Student: The target is the 4Fe-4S Wbl-type domain-containing protein from Nocardia terpenica.

Target sequence: MPVAAGWQDRALCKDRNPAYWATESLPVGRDRDRVAAARCRGCPVLRECAAWHCRQPRTVGVVVAGIAVGTDGGHLTSAGDRARLARIAYGTQPPPILAHQLRHCAAPDCRQPMLTSDDHRKAGHPTQFRVYGALGLCSRCYQRRRYHLTKPDAPTRRRRIA

Starting minibinder: MRILRVRVRRLSDRTRRVTIVFEDERGRHRFRVRLGPEFLTVRDDRGRTLTMPVQPHLRRLIRGRDRAARLASAEFLVRQARLFRRAER

Tutor: Every structure and outcome here is a computational prediction, not a laboratory measurement.

Student: What does the binder substitution E75D do?

Tutor: E75, in helix 2, has no steady contact with the target. Even so, shortening it is predicted to boost binding greatly, and this variant becomes the parent, the design we build on. D75 has no steady contact either, but binder Q55 shifts its packing from target H53 to V62, and binder A87 gains a backbone hydrogen bond with target G74. The effect may be indirect.

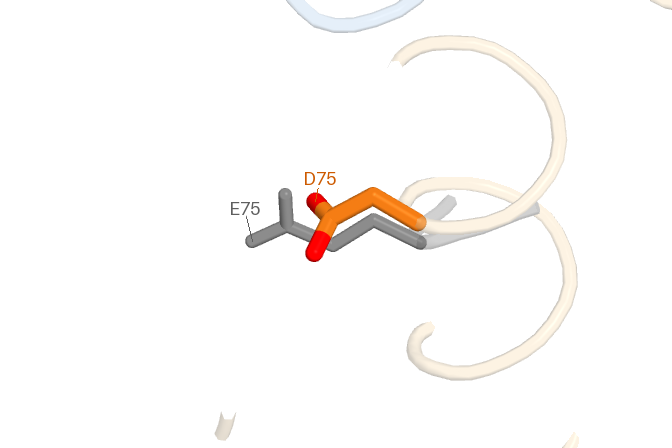
E75D, with the old side chain gray and the new one orange; target residues, blue in close-ups, are too distant to be drawn. Throughout, dashed lines are the polar contacts of just the one model drawn; the discussion ignores those that don't recur across predictions.

Student: What about Q80H, in the same helix?

Tutor: Binder Q80 hydrogen-bonds to the backbone of target V60. With histidine, predicted binding is much weaker, so the parent stays. The ring keeps that bond and adds packing against target V62, while binder F39 loses target W52. Perhaps accommodating a rigid ring disturbs the fit elsewhere.

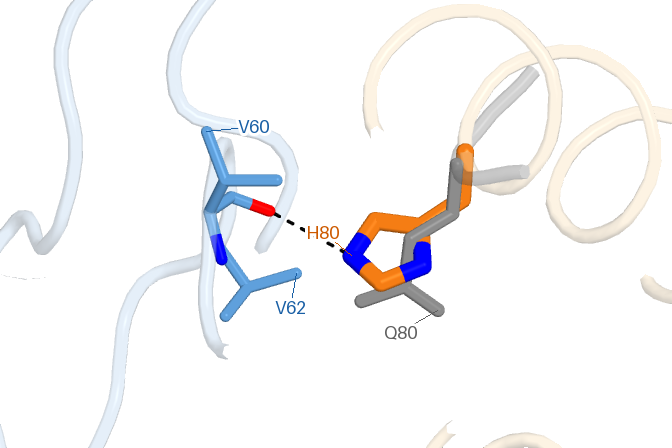
Q80H beside target V60 and V62.

Student: And F76Q/L83S?

Tutor: Both sit in helix 2, where F76 rests against target P18, A22 and V62, and L83 against target V60. The pair is predicted to destabilize the complex severely and is dropped. The binder can no longer be placed reliably. Small or polar side chains probably cover this nonpolar surface poorly, though neither substitution can be blamed alone.

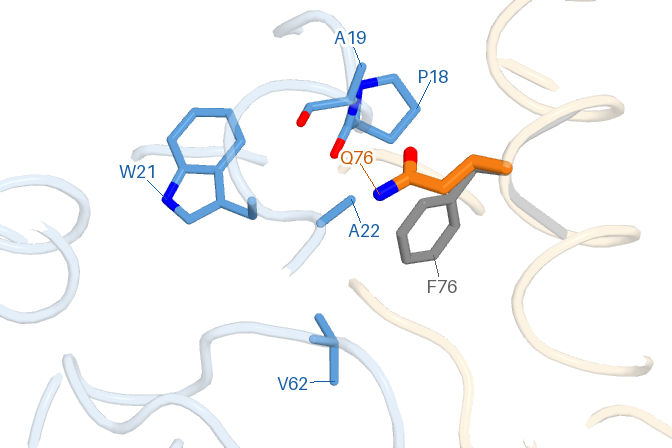
F76Q laid onto the parent's pose, near target P18, W21, A22 and V62.

Student: How does R60W fare?

Tutor: R60, in binder helix 1, touches target D15 and hydrogen-bonds to the backbone of target R16. Tryptophan is predicted to diminish binding, so arginine stays. The ring spreads along target D15 through P18 and bonds to the D15 backbone, while binder A87 loses its bond to target G74. The extra packing may not repay the cost of fitting a bulky ring against a largely polar loop.

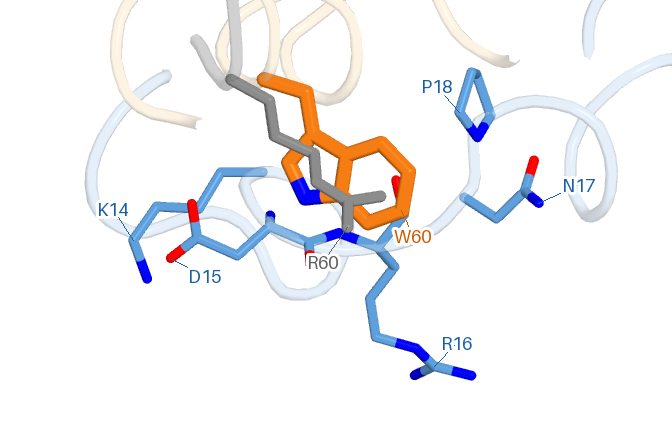
R60W alongside target residues K14 through P18.

Student: What happens next door, with R59K?

Tutor: Binder R59 lies against target Q8 and D9, forming a salt bridge with the latter. Lysine is predicted to stabilize the complex and joins the parent. It keeps the bridge and the Q8 contact, although the bond between binder A87 and target G74 goes. A slimmer positive side chain may fit more easily, but no new contact explains the gain.

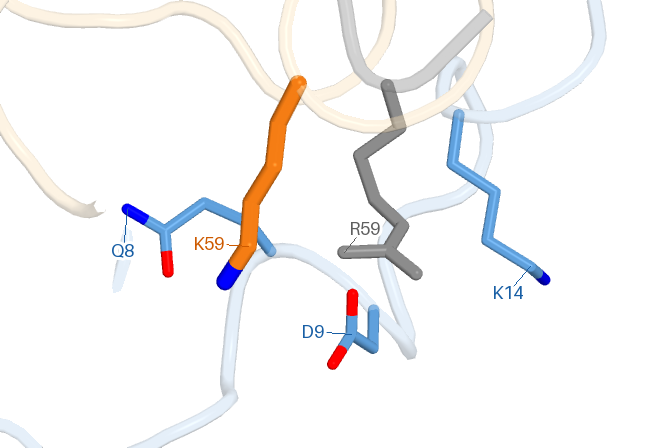
R59K with target Q8, D9 and K14.

Student: What about R60Q/F84D?

Tutor: In this parent, binder R60 touches target K14 and forms a salt bridge with D15, while F84 in helix 2 contacts target R58, V60 and L76. Predicted binding is about the same, and the parent is retained. Binder Q60 touches target D15 and bonds to the R16 backbone, and binder D84 forms a salt bridge with target R58. New polar contacts may offset those lost.

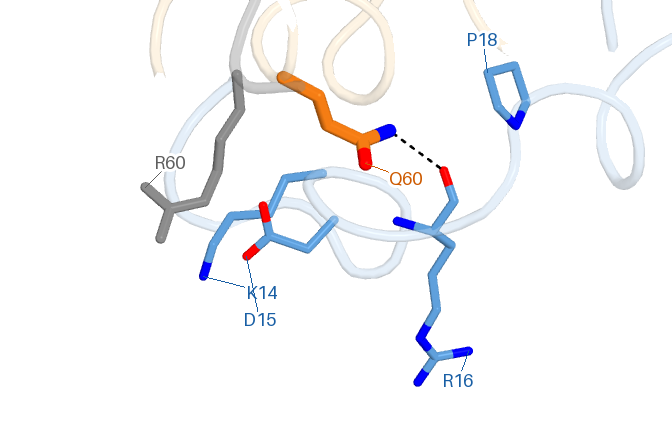
R60Q near target K14, D15, R16 and P18.

Student: And F76W/A87V?

Tutor: Binder F76 covers target P18, A22 and V62, and A87, further along helix 2, meets target G74, H75 and L76. This variant is predicted to diminish binding sharply and is set aside. Tryptophan loses A22, valine keeps only L76, and binder Q80 stops packing against target V60. Either larger side chain could be displacing the helix, and a new salt bridge from binder R63 to target D15 does not compensate.

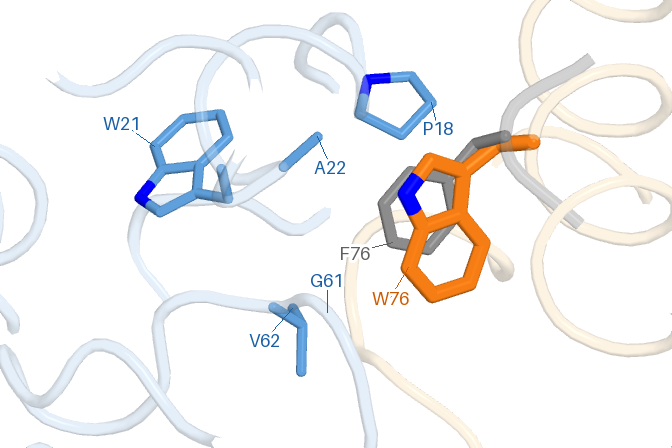
F76W among target P18, W21, A22, G61 and V62.

Student: What does E38A/L61S do?

Tutor: E38, in a binder loop, leans on target W52, while L61 in helix 1 has no consistent target contact. Predicted binding is far weaker, so neither is kept. No dependable bound arrangement emerges. Losing the W52 contact could matter, or leucine might support the binder's own fold.

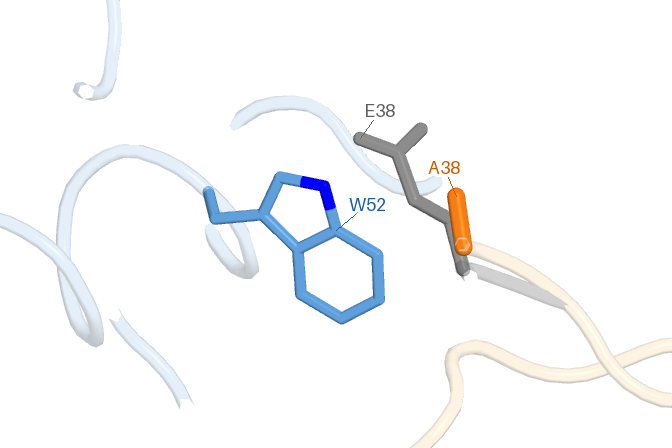
E38A laid onto the parent's pose, beside target W52.

Student: How about Q55L/K59H?

Tutor: The binder's loop residue Q55 hydrogen-bonds to target H53 and touches V62, and binder K59 pairs with target D9 and touches Q8. Together the substitutions are predicted to destabilize the complex greatly, and the parent stands. Leucine packs against target H53 and V62 without the hydrogen bond, and histidine keeps Q8 without the salt bridge. Either lost polar interaction could contribute.

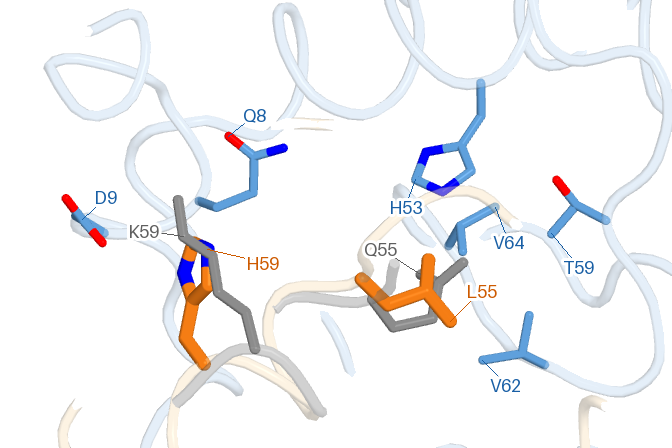
Q55L/K59H with target Q8, D9, H53 and V62.

Student: And K59H/E88D?

Tutor: Binder K59 has that bridge to target D9, whereas binder E88, in helix 2, only grazes target R58. Predicted binding is again much weaker, and the pair is discarded. Binder D88 gains a salt bridge to target R58, but binder H59 offers target D9 only a hydrogen bond. Histidine is mostly neutral, so both variants containing it suggest that charge matters here, although neither isolates it.

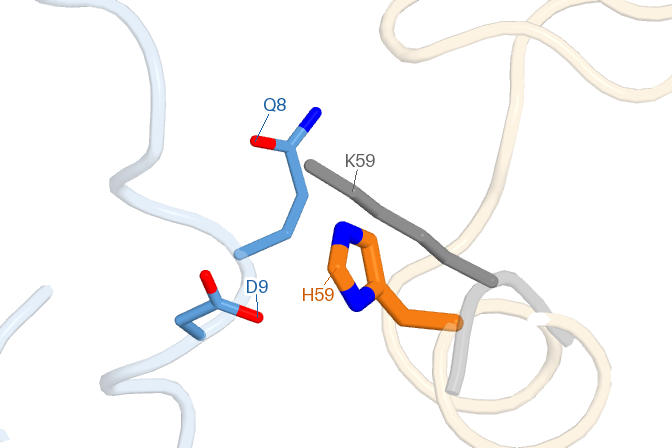
K59H next to target Q8 and D9.

Student: What about F76R by itself?

Tutor: It replaces the binder's ring over target P18, A22 and V62. Arginine is predicted to diminish binding severely, so phenylalanine remains. The binder's placement becomes uncertain, plausibly because burying a charge against these nonpolar side chains is costly.

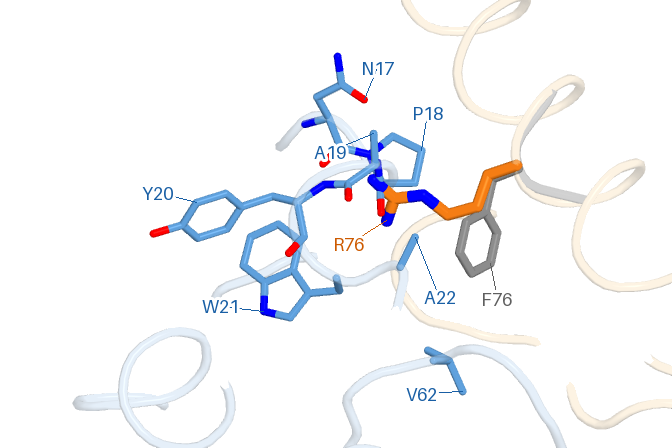
F76R laid onto the parent's pose, near target N17 through A22 and V62.

Student: How does L61M/F76M compare?

Tutor: Binder L61 has no steady target partner, and F76 occupies that same patch. Predicted binding is far weaker, leaving the parent unchanged. Binder M76 still reaches all three target residues, and M61 adds target D15, R16 and P18, but binder K59, R60 and F84 each lose some packing. Flexible methionine may replace a flat ring poorly, or M61 may shift helix 1.

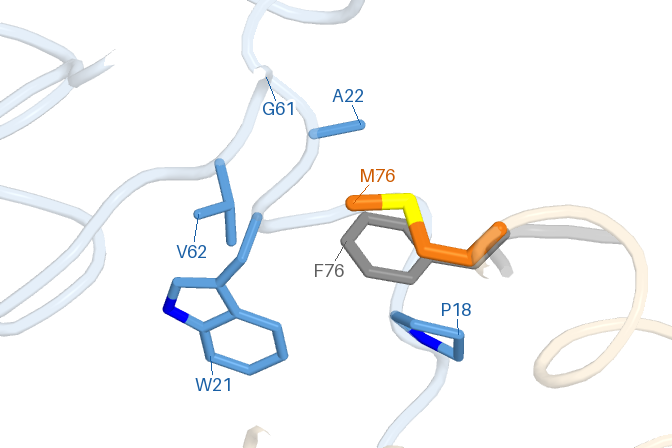
F76M with target P18, W21, A22, G61 and V62.

Student: What does G36S/L58A do?

Tutor: Neither G36, in a binder loop, nor L58, in helix 1, touches the target consistently. The pair is predicted to boost binding and is carried forward. The new residues also lack steady contacts, but binder P53 gains packing against target H53 and binder R60 against target R16, while binder F84 loses target R58. The binder may settle differently, through either substitution or both.

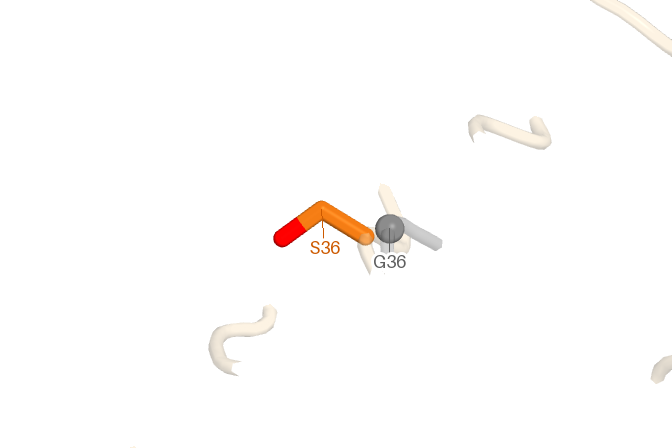
G36S, with no target residue near enough to be drawn.

Student: And P53S?

Tutor: P53, in binder strand 5, nestles among target W52, H53, Q56 and T59. Serine is predicted to destabilize the complex greatly and is not adopted. It keeps only Q56, while binder F39 loses target P57 and binder Q80 loses its bond to target T59. Proline's ring probably supplies both nonpolar packing and a restrained backbone.

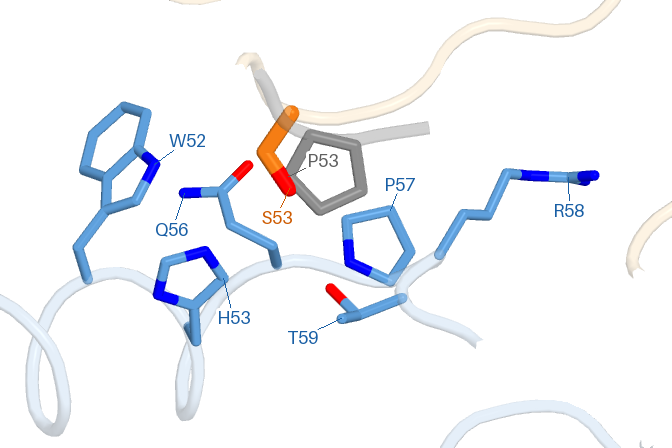
P53S among target W52, H53 and Q56 through T59.

Student: What happens with Q80R?

Tutor: Binder Q80 now hydrogen-bonds to target T59 and the V60 backbone, and packs against V60 too. With arginine, predicted binding is much weaker, so glutamine stays. There is no trustworthy pose to inspect. Taken with Q80H, this suggests that the site suits the size and bonding pattern of a neutral amide.

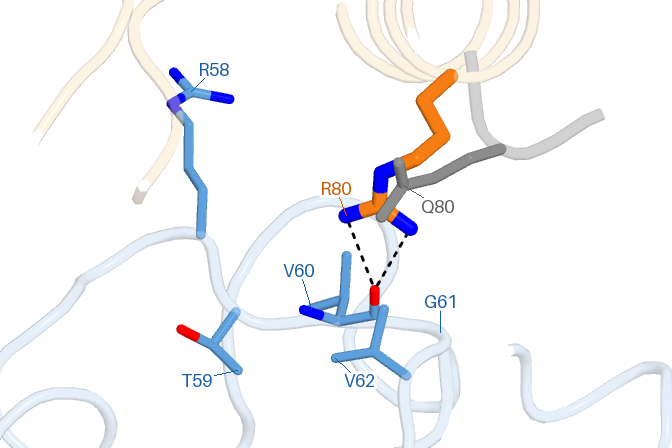
Q80R beside target R58 through V62.

Student: How about M52K?

Tutor: M52, in binder strand 5, only brushes target T59. Yet lysine is predicted to diminish binding sharply and is rejected. The binder finds no convincing placement, which so faint a contact hardly explains. Methionine might help pack the binder itself, where a charge would be unwelcome.

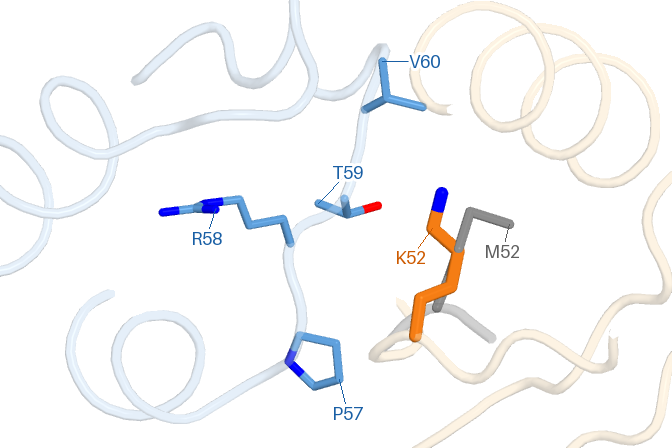
M52K laid onto the parent's pose, near target P57 through V60.

Student: And Q55M/F84V?

Tutor: Binder Q55 bonds to target H53 and touches V62, while binder F84 lies on target V60 and L76. Predicted binding is essentially unchanged, and the parent is kept. Methionine packs against target H53 and V62, and valine against target R58 and V60. Binder L50, T51 and P53 also pick up target R58, perhaps balancing losses elsewhere, such as the bond from binder Q80 to target T59.

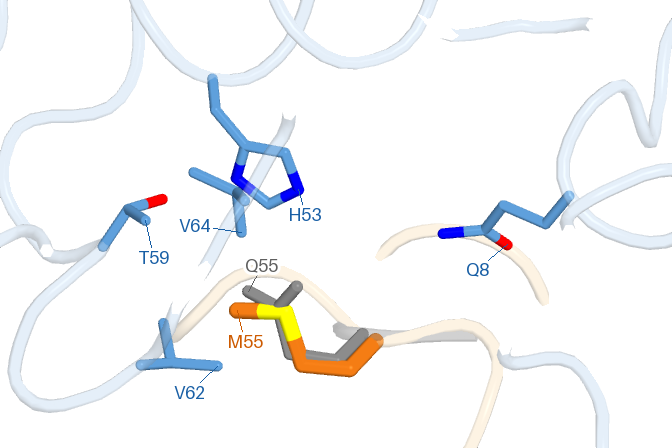
Q55M with target Q8, H53, T59, V62 and V64.

Student: What about M52Y?

Tutor: Binder M52 has just that glancing contact with target T59. Tyrosine is predicted to destabilize the complex, so methionine stays. The ring merely skims target R58, which binder F84 also regains. These contacts do not explain the loss; as with lysine, the cause may lie within the binder.

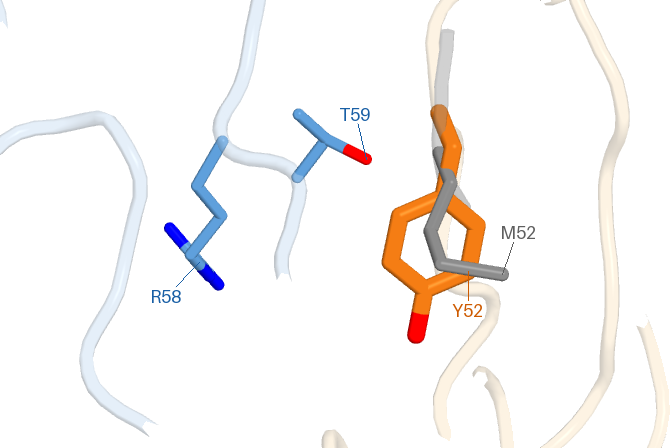
M52Y near target R58 and T59.

Student: Which design comes out best overall?

Tutor: The one carrying G36S/L58A/R59K/E75D. Its modelled interface is confident, and its predicted binding is far stronger than the starting design's.

Final sequence: MRILRVRVRRLSDRTRRVTIVFEDERGRHRFRVRLSPEFLTVRDDRGRTLTMPVQPHAKRLIRGRDRAARLASADFLVRQARLFRRAER

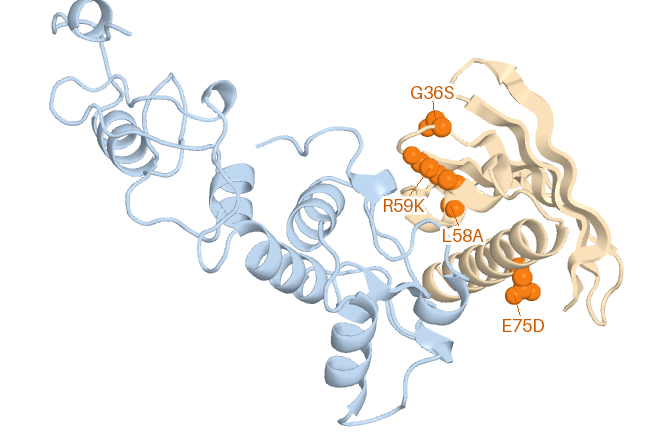
The whole final complex, with the target pale blue, the binder pale orange and side chains that differ from the start as orange spheres.

Student: So what does this target want from a binder?

Tutor: The predictions favor closely fitted nonpolar packing beside specific polar contacts. On the binder, that means phenylalanine at 76 over target P18, A22 and V62, proline at 53 against target W52 and H53, and glutamine at 80 bonding to target T59 and the V60 backbone. They also favor a positive charge at binder 59 facing target D9, with lysine ahead of arginine. Binder P56 and H57 add packing around target C13, and binder L83 covers target V60, though their individual contributions are untested.

Binder positions 55, 60 and 84 tolerate some paired substitutions, and predicted gains can come from positions without steady target contact, as with D75 and the S36/A58 pair. The predictions disfavor arginine at 76, along with every combination that replaces that phenylalanine or puts histidine at 59. They also argue against histidine or arginine at 80, serine at 53, tryptophan at 60, lysine or tyrosine at 52, and the E38A/L61S pair.